Changes to a minibinder against a DUF2442 domain-containing protein

The target was a DUF2442 domain-containing protein from Cytophagales.

Target sequence: MKYERIPHITQILKVEPFKVTCLWNTGEVRVKEFEEDLKQWKADDYEMLLSLIDYDTFRYVSVGETGTLQWVNVPVTFTFDGETRTEPLDLDPIVLYETSKPLSAYRLVPVEEAA

Starting binder: GVSYYSYILNKKDLRALLNGFFPEILKAYKEVAESYYKDNPKRRKEIEEKLKEMKKLAESDDPDDLGKAIYLMKQLRKEVPEDDEKAQ

Folding the sequences together gives this model.
């Protein structure tokens, strides 16, 4: 689908080890699972992102000003052109939208084995 | 006390934040510029020029360029689309 608006999170509904259920500006409730991300980050040795493998760090996720997931307890610093910025670790809302699943994907169990 | 993790991002970290979905990010903003700002050619051109610069910076092997790409991405996130920007 062609984007008419950038998707953004309006509210976190639930935080679990290691998934976050969110209400989006599309009206959708979607679940972002981080287990595959954490496995990939561990395999690639991304130390900054691996801080999130500690649930006591992860669980303090919040909605950022721009409708993304952020961790104010994980400040990150980057530089360019002699300027230095320190901001909460955050993830891009488009990435989160594209890699999350609608809540309905978790409640449908088409099991026919009883027959 | 609360424990904080603080990180100075190196090239590897910056590429992780840009990751393989960066083309999707560029595509999304291009589509929004074409539809949301179709009647605002100045704003559309500003976004398109920023996207072109971000793409070039993200392809660089220089951590400074990667940091700038992330900075521009975060700025764009704040600017597009904003309800206040549509009213202006």
């Amino acid at each position: 689908m062609k984007y008419e608006r950038i998707p953004h999170i309006t509210q976190i509904l639930k935080v679990e080890p290691f998934k976050v259920t969110c209400l989006w500006n599309t009206g959708e409730v979607r679940v972002k699972e981080f287990e595959e991300d954490l496995k990939q980050w561990k395999a690639d040795d991304y130390e900054m992102l691996l801080s999130l493998i500690d649930y006591d760090t992860f669980r303090y996720v919040s909605v950022g000003e721009t409708g993304t997931l952020q961790w104010v307890n994980v400040p990150v610093t980057f530089t360019f052109d002699g300027e230095t910025r320190t901001e909460p670790l955050d993830l891009d809302p488009i990435v989160l939208y594209e890699t999350s699943k609608p809540l309905s994907a978790y409640r449908l169990v088409p099991v026919e084995e009883a027959a | 006390g609360v424990s904080y993790y603080s990180y100075i991002l190196n090239k590897k970290d910056l590429r992780a934040l840009l990751n393989g979905f960066f083309p999707e990010i560029l595509k999304a903003y291009k589509e929004v510029a074409e539809s949301y700002y179709k009647d605002n050619p100045k704003r559309r051109k500003e976004i398109e020029e920023k996207l072109k610069e971000m793409k070039k910076l993200a392809e660089s092997d220089d951590p400074d360029d990667l940091g700038k790409a992330i900075y521009l991405m975060k700025q764009l996130r704040k600017e597009v689309p904003e309800d206040d920007e549509k009213a202006q």

All structures and binding outcomes here came from computation, and none was measured.

Introduced into the binder, Y29F+K68L+R77Q gave a predicted affinity that was severely compromised. In the starting design, Y29 lay against the target's I6 and I94, K68 formed a salt bridge with target D81, and R77 paired with target D90 and D92. The mutant could not be placed reliably on the target. Removing positive charges that faced acidic residues was a plausible cause, though no single change could be blamed. The starting design remained the running best.

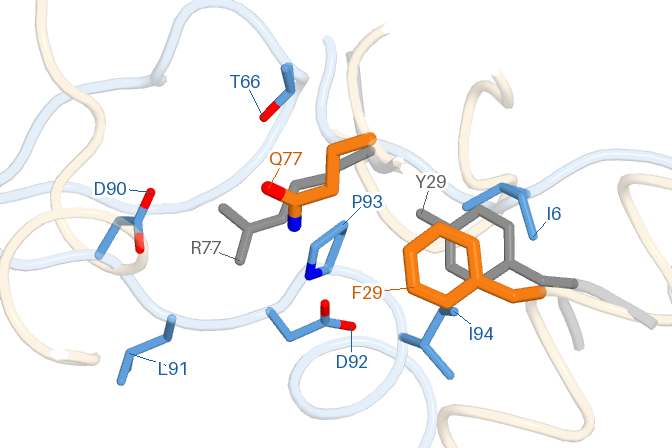
R77Q and Y29F laid onto the earlier design's pose, with old side chains in gray, new ones in orange and target residues, including I6, D90, D92 and I94, in blue. Each close-up shows one of several predicted models, with close polar atoms joined by dashes; some don't hold up in repeat predictions, and the text doesn't count them.

The predicted effect of K12Y on binding was neutral. The lysine, in the binder's first helix, had hydrogen-bonded to the backbone of target D44 and D45 and rested against Y46. The tyrosine only grazed Y46, which suggested that those bonds were dispensable. It was not kept.

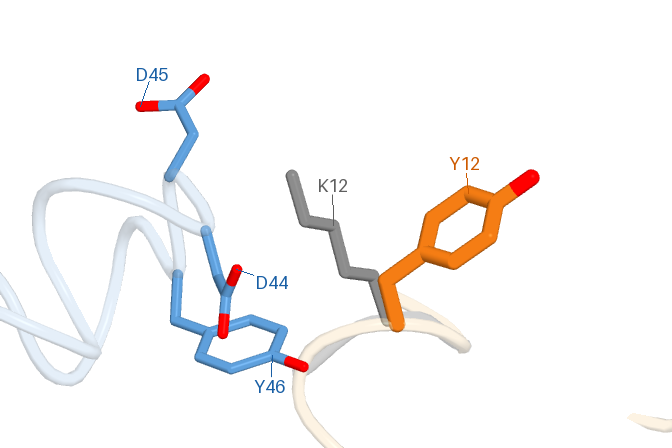
K12Y beside target D44, D45 and Y46.

One would expect the L18G mutant, compared with the running best, to bind the target more tightly. Neither leucine nor glycine at this first-helix position touched the target consistently. Elsewhere, binder V2 gained contact with target Y60 and N73, and binder I8 with target T77, while K12 lost its hold on target D44, D45 and Y46. Any benefit was presumably indirect, perhaps through how the helix settled. L18G became the running best.

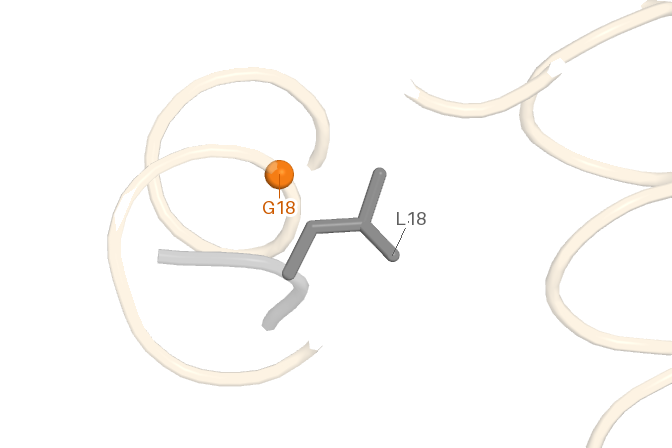
L18G, with the old binder laid onto the new pose and no target residue near enough to draw.

For the G67A mutant, we'd expect binding to be far weaker than the running best's. The glycine, in the third helix, had skimmed target F78, T79 and F80. The added methyl group met F80, but binder I8 lost target T77 and binder F21 lost target L91. The local contact looked reasonable and did not explain so large a drop. The glycine stayed.

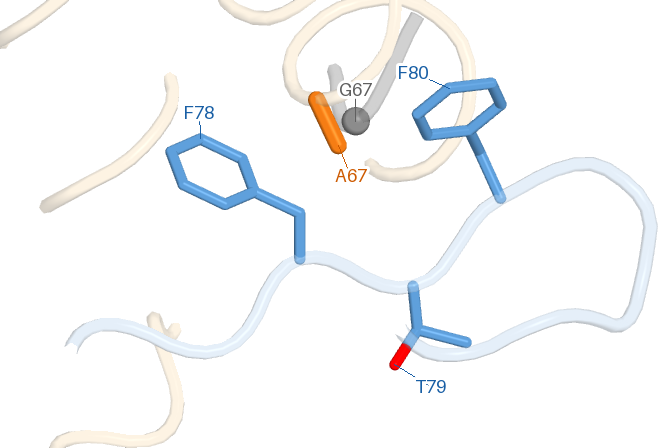
G67A beside target F78, T79 and F80.

Introduced together, G1Q+I25V+D64N gave a predicted affinity that was conserved. Q1 brushed target D56 and Y60, V25 sat against target D92 as the isoleucine had, and N64 kept the aspartate's hydrogen bond to the backbone of target D81. The conservative swaps apparently preserved what their predecessors did, and the running best was unchanged.

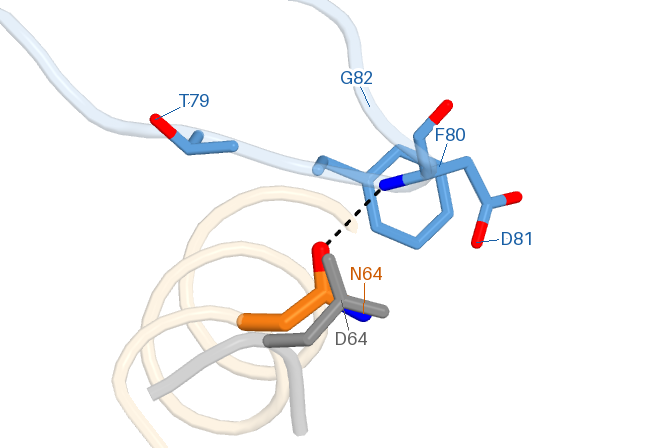
D64N beside target T79, F80, D81 and G82.

The modelled effect of A16I+Y29R+D64R on binding was strongly negative. A16 had lain against target Y46 with a backbone hydrogen bond; I16 lacked that bond but also reached target W41 and L49. R29 replaced the tyrosine's hydrogen bond to target D92 with a salt bridge, while R64 lost the bond to the backbone of target D81. The binder shifted on the target, and the new contacts evidently did not compensate. The changes were dropped, their separate effects unknown.

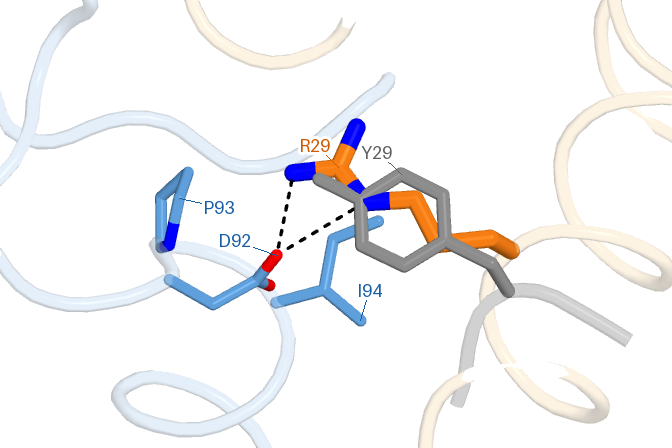
Y29R beside target D92, P93 and I94.

One would expect V2H+Y5W+E24I to bind just as tightly as the running best. In the binder's N-terminal loop, H2 gave up the valine's contacts with target Y60 and N73. W5 kept the backbone pairing with target N73, traded a hydrogen bond to D54 for one to T57, and added contact with V74. I24 lay against target V95 as the glutamate had. Gains and losses may have cancelled, and nothing was carried forward.

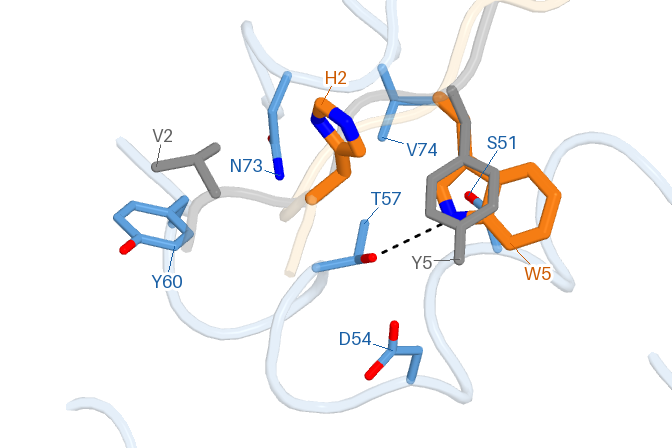
Y5W and V2H near target S51, D54, T57, Y60, N73 and V74.

For Y7P+R77N+Q88N, we'd expect binding to be weaker than the running best's. Y7 had nestled against target M48, S51 and V74 while its backbone paired with P75 and T77 of a target strand. Proline, which has no amide hydrogen to donate, lost all of this. N77 offered a hydrogen bond to target D92 in place of the arginine's salt bridges, and N88 stayed against target R5. Either the lost pairing or the lost charge could have explained the decline, and the mutant was set aside.

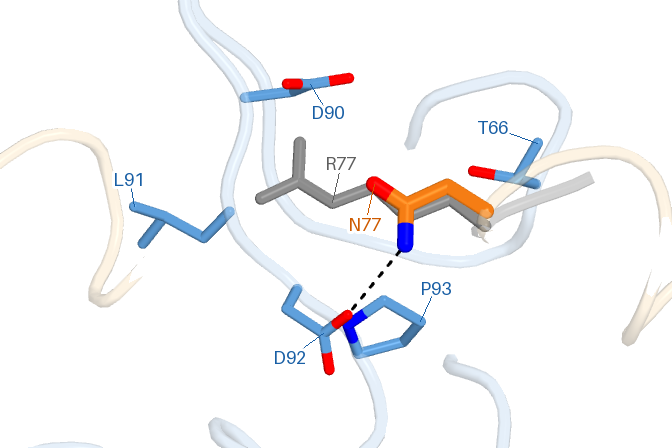
R77N beside target T66, D90, D92 and P93.

Introduced alone, Y29H gave a predicted affinity that was compromised. The histidine still hydrogen-bonded to target D92 and touched I94, but no longer lay against D92 as the tyrosine had. Binder D84 also lost its salt bridge with target R5. The tyrosine's size and reach seemed to matter beyond the hydrogen bond itself, and it was retained.

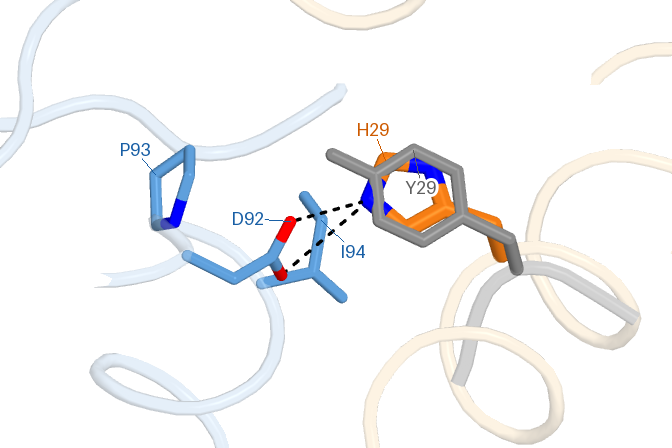
Y29H beside target D92, P93 and I94.

The computed effect of V2N+S6Y+F21V on binding was neutral. N2 hydrogen-bonded to target Y60 but left N73, and Y6 rested on target P75, which the serine had hardly reached. V21 kept the phenylalanine's contact with target Y46 and lost L91. These looked like even trades, and none was adopted.

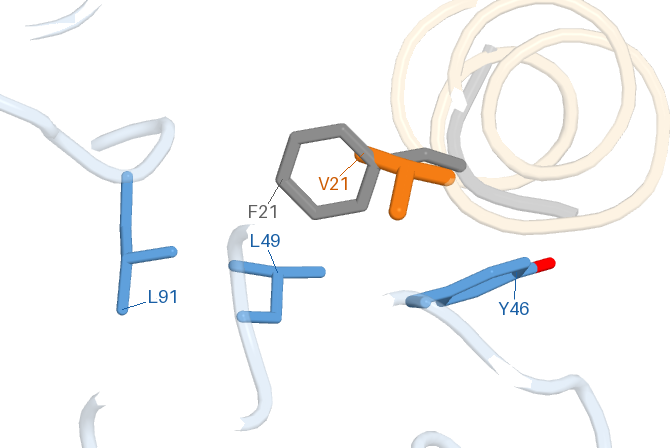
F21V beside target Y46, L49 and L91.

One would expect A28H+E31F+K68S to bind far more weakly than the running best. A28 had sat against target I94, E31 had hovered near the target's N-terminus, and K68 had lain along target F80. The mutant had no dependable pose from which to read new contacts. Crowding by the histidine or loss of the lysine's long side chain might have contributed. The changes were discarded.

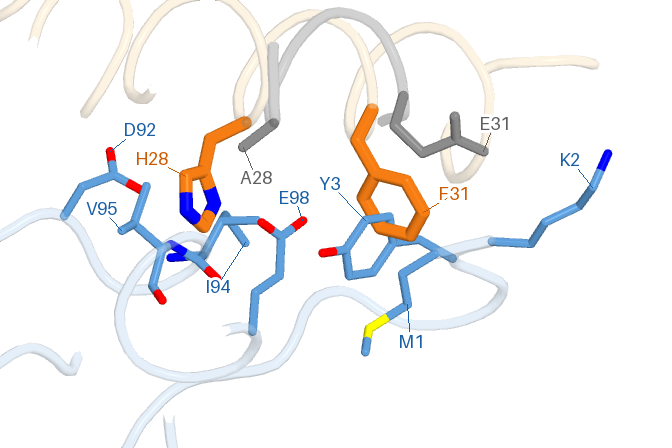
A28H and E31F laid onto the earlier design's pose, near target M1, K2, Y3, I94 and E98.

For L17F+E31L+V32T, we'd expect binding to be weaker than the running best's. F17 met target M48 more fully than the leucine had, and L31 stayed marginal. V32 had rested against target Y3, whereas the more polar threonine only brushed Y3, I6 and I94. Binder S35 lost its hydrogen bond to the backbone of target Y3, and binder Y36 lost target R5. A looser hold on the target's N-terminal loop was a likely cause, and the running best stood.

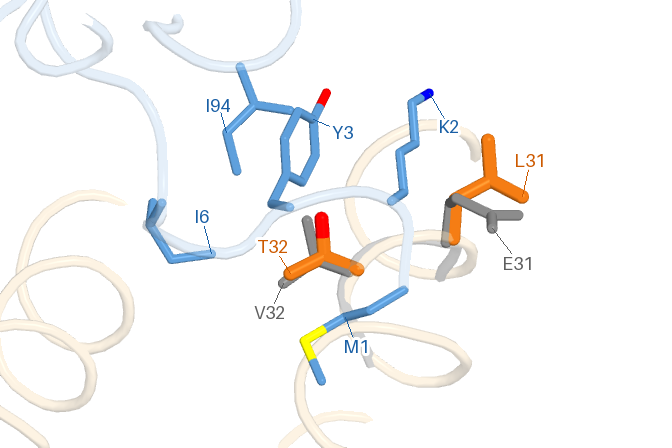
V32T and E31L near target M1, K2, Y3, I6 and I94.

Introduced alone, R77F gave a predicted affinity that was severely compromised. The arginine, in the third helix, had lain against target T66 and P93 and formed salt bridges with D90 and D92. The phenylalanine made only glancing contact with T66. This change isolated position 77 and suggested that the acidic patch needed a long, positively charged partner. The arginine stayed.

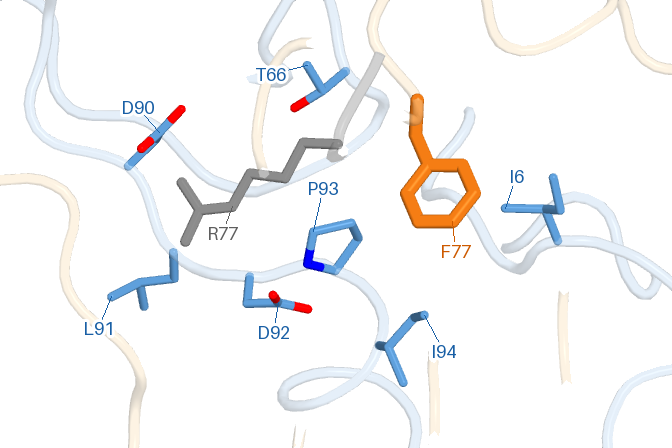
R77F beside target T66, D90, D92 and P93.

The predicted effect of A16L+R77F+Q88E on binding was strongly negative. The mutant altered the binder residues facing target Y46, the D90 and D92 patch, and R5, and no trustworthy pose emerged. R77F had been very damaging alone, so the result said little about the other changes. None was kept.

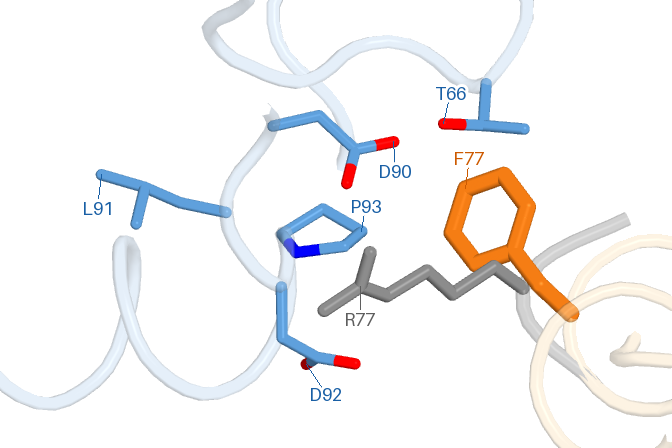
R77F laid onto the earlier design's pose, near target T66, D90, D92 and P93.

One would expect D13Y to bind just as tightly as the running best. The aspartate had sat near the like charge of target E47. The tyrosine instead lay along target V76, T77 and F78 and hydrogen-bonded to E87. However, the pose shifted, and binder V2 and Y4 lost target N73. The new contacts seemed to come at the cost of old ones, and the change was not adopted.

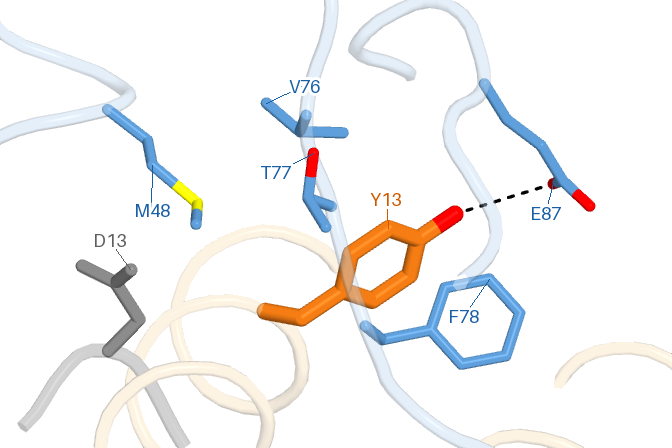
D13Y, with the old binder laid onto the new pose, near target M48, V76, T77, F78 and E87.

For G1I+A16Y+V32T, we'd expect binding to be far weaker than the running best's. Position 1 stayed clear of the target. Y16 spread across target W41, Y46 and L49 and hydrogen-bonded to W41, although the alanine's backbone bond to Y46 disappeared. T32 touched target I6 rather than Y3, and binder K12 lost a salt bridge with target D45. V32T had now appeared in two weakened mutants, which made it suspect without isolating it. The mutant was dropped.

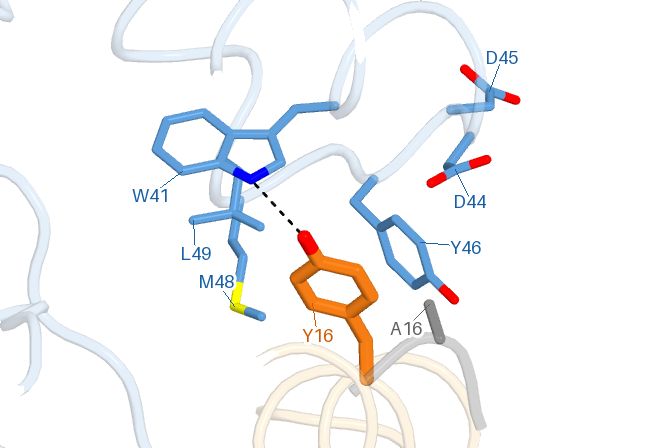
A16Y beside target W41, D45, Y46 and L49.

Introduced alone, R77Y gave a predicted affinity that was compromised. The tyrosine lay against target D90, L91 and D92 but could not replace the arginine's salt bridges. It cost less than phenylalanine had, perhaps because its ring stayed on the patch and its hydroxyl suited polar surroundings. Arginine was again retained.

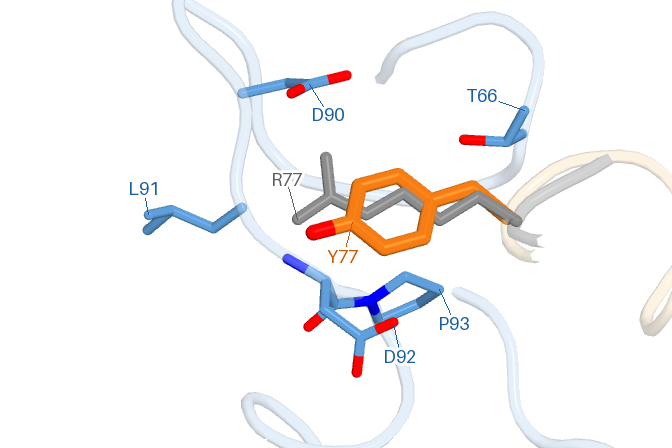
R77Y beside target T66, D90, L91 and D92.

The modelled effect of A16Y+G67A+P81L on binding was positive. Y16 lay against target Y46 and L49, and A67 met target F78 and F80, although binder I70 and K74 lost F78. P81 had scarcely reached target I6, whereas L81 settled against target H8 and T66; leucine also suits a helix better than proline. G67A alone and the earlier mutant containing A16Y had both fared very poorly, so P81L was a tempting explanation, but it was never tried alone and the changes may have depended on one another. All three were carried into the new running best.

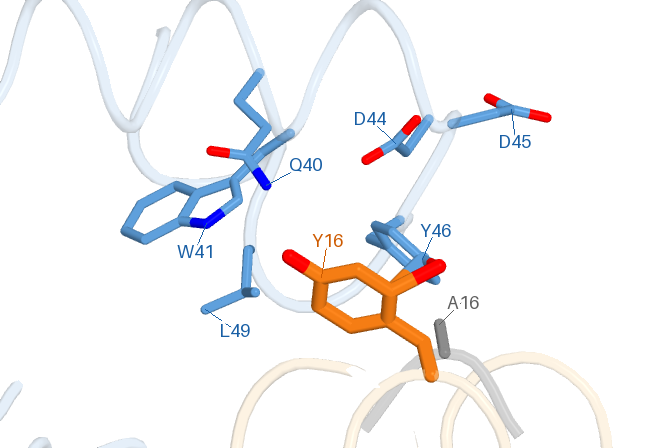
A16Y beside target W41, D45, Y46 and L49.

One would expect Y5G+L17N+A67G to bind just as tightly as the new running best. G5 gave up the tyrosine's contact with target S51, and N17 lost the leucine's contact with target M48. G67 drew back from target F78 and F80, while binder I70 regained F78. None of the replaced side chains appeared essential in this combination, and the running best was left as it was.

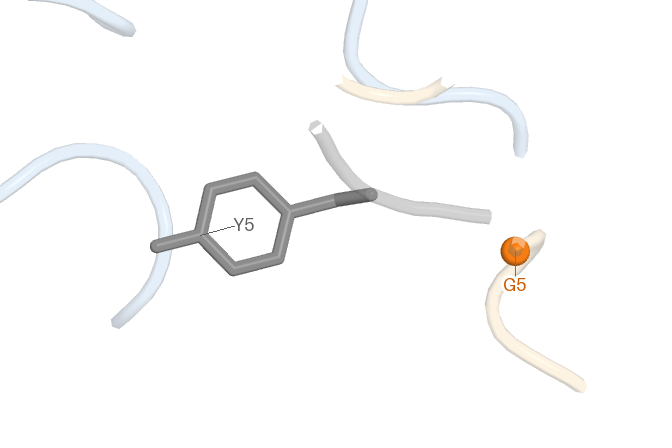
Y5G, with the old binder laid onto the new pose and no target residue near enough to draw.

The best design overall carried A16Y+L18G+G67A+P81L. It was predicted to bind far better than the starting design, with a confidently modelled interface.

Final binder: GVSYYSYILNKKDLRYLGNGFFPEILKAYKEVAESYYKDNPKRRKEIEEKLKEMKKLAESDDPDDLAKAIYLMKQLRKEVLEDDEKAQ

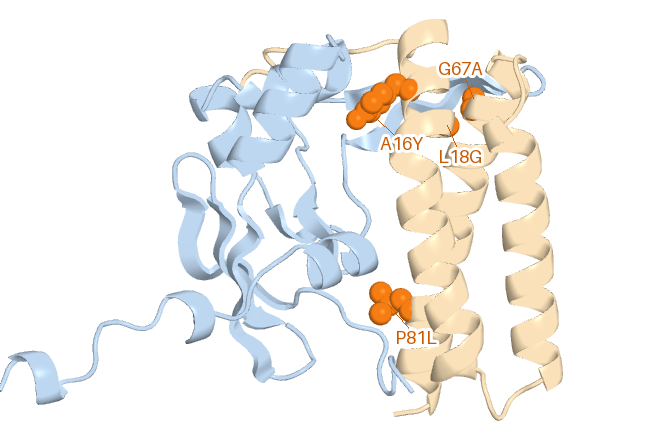
The whole final complex, with the target in pale blue, the binder in pale orange and the side chains that differ from the start as orange spheres.

The predictions most clearly favored arginine at binder position 77, facing target D90 and D92, with K74 nearby pairing with target E87 and D90. Every mutant that replaced this arginine with an uncharged residue fared worse. They also favored tyrosine at 29, which both hydrogen-bonded to target D92 and covered I94; histidine alone was a poorer substitute.

The rest of the modelled interface relied on backbone pairing and largely nonpolar contact. Binder Y7 and L9 ran along the target strand from P75 to F78 and covered M48, which argued against proline at 7. Small A28 and nonpolar V32 suited target I94, Y3 and I6, while the long side chain of K68 and the ring of Y71 flanked target F80. Mutants with a bulkier residue at 28, threonine at 32 or a replacement at 68 all declined, though always with other changes present.

Glycine at 18 was favored despite lying off the interface. Tyrosine at 16, alanine at 67 and leucine at 81 were favored as a set, and alanine at 67 was best avoided on its own. Binder positions 2, 5, 12 and 13 tolerated substitution without predicted gain, so added contacts alone were a poor guide to what this target preferred.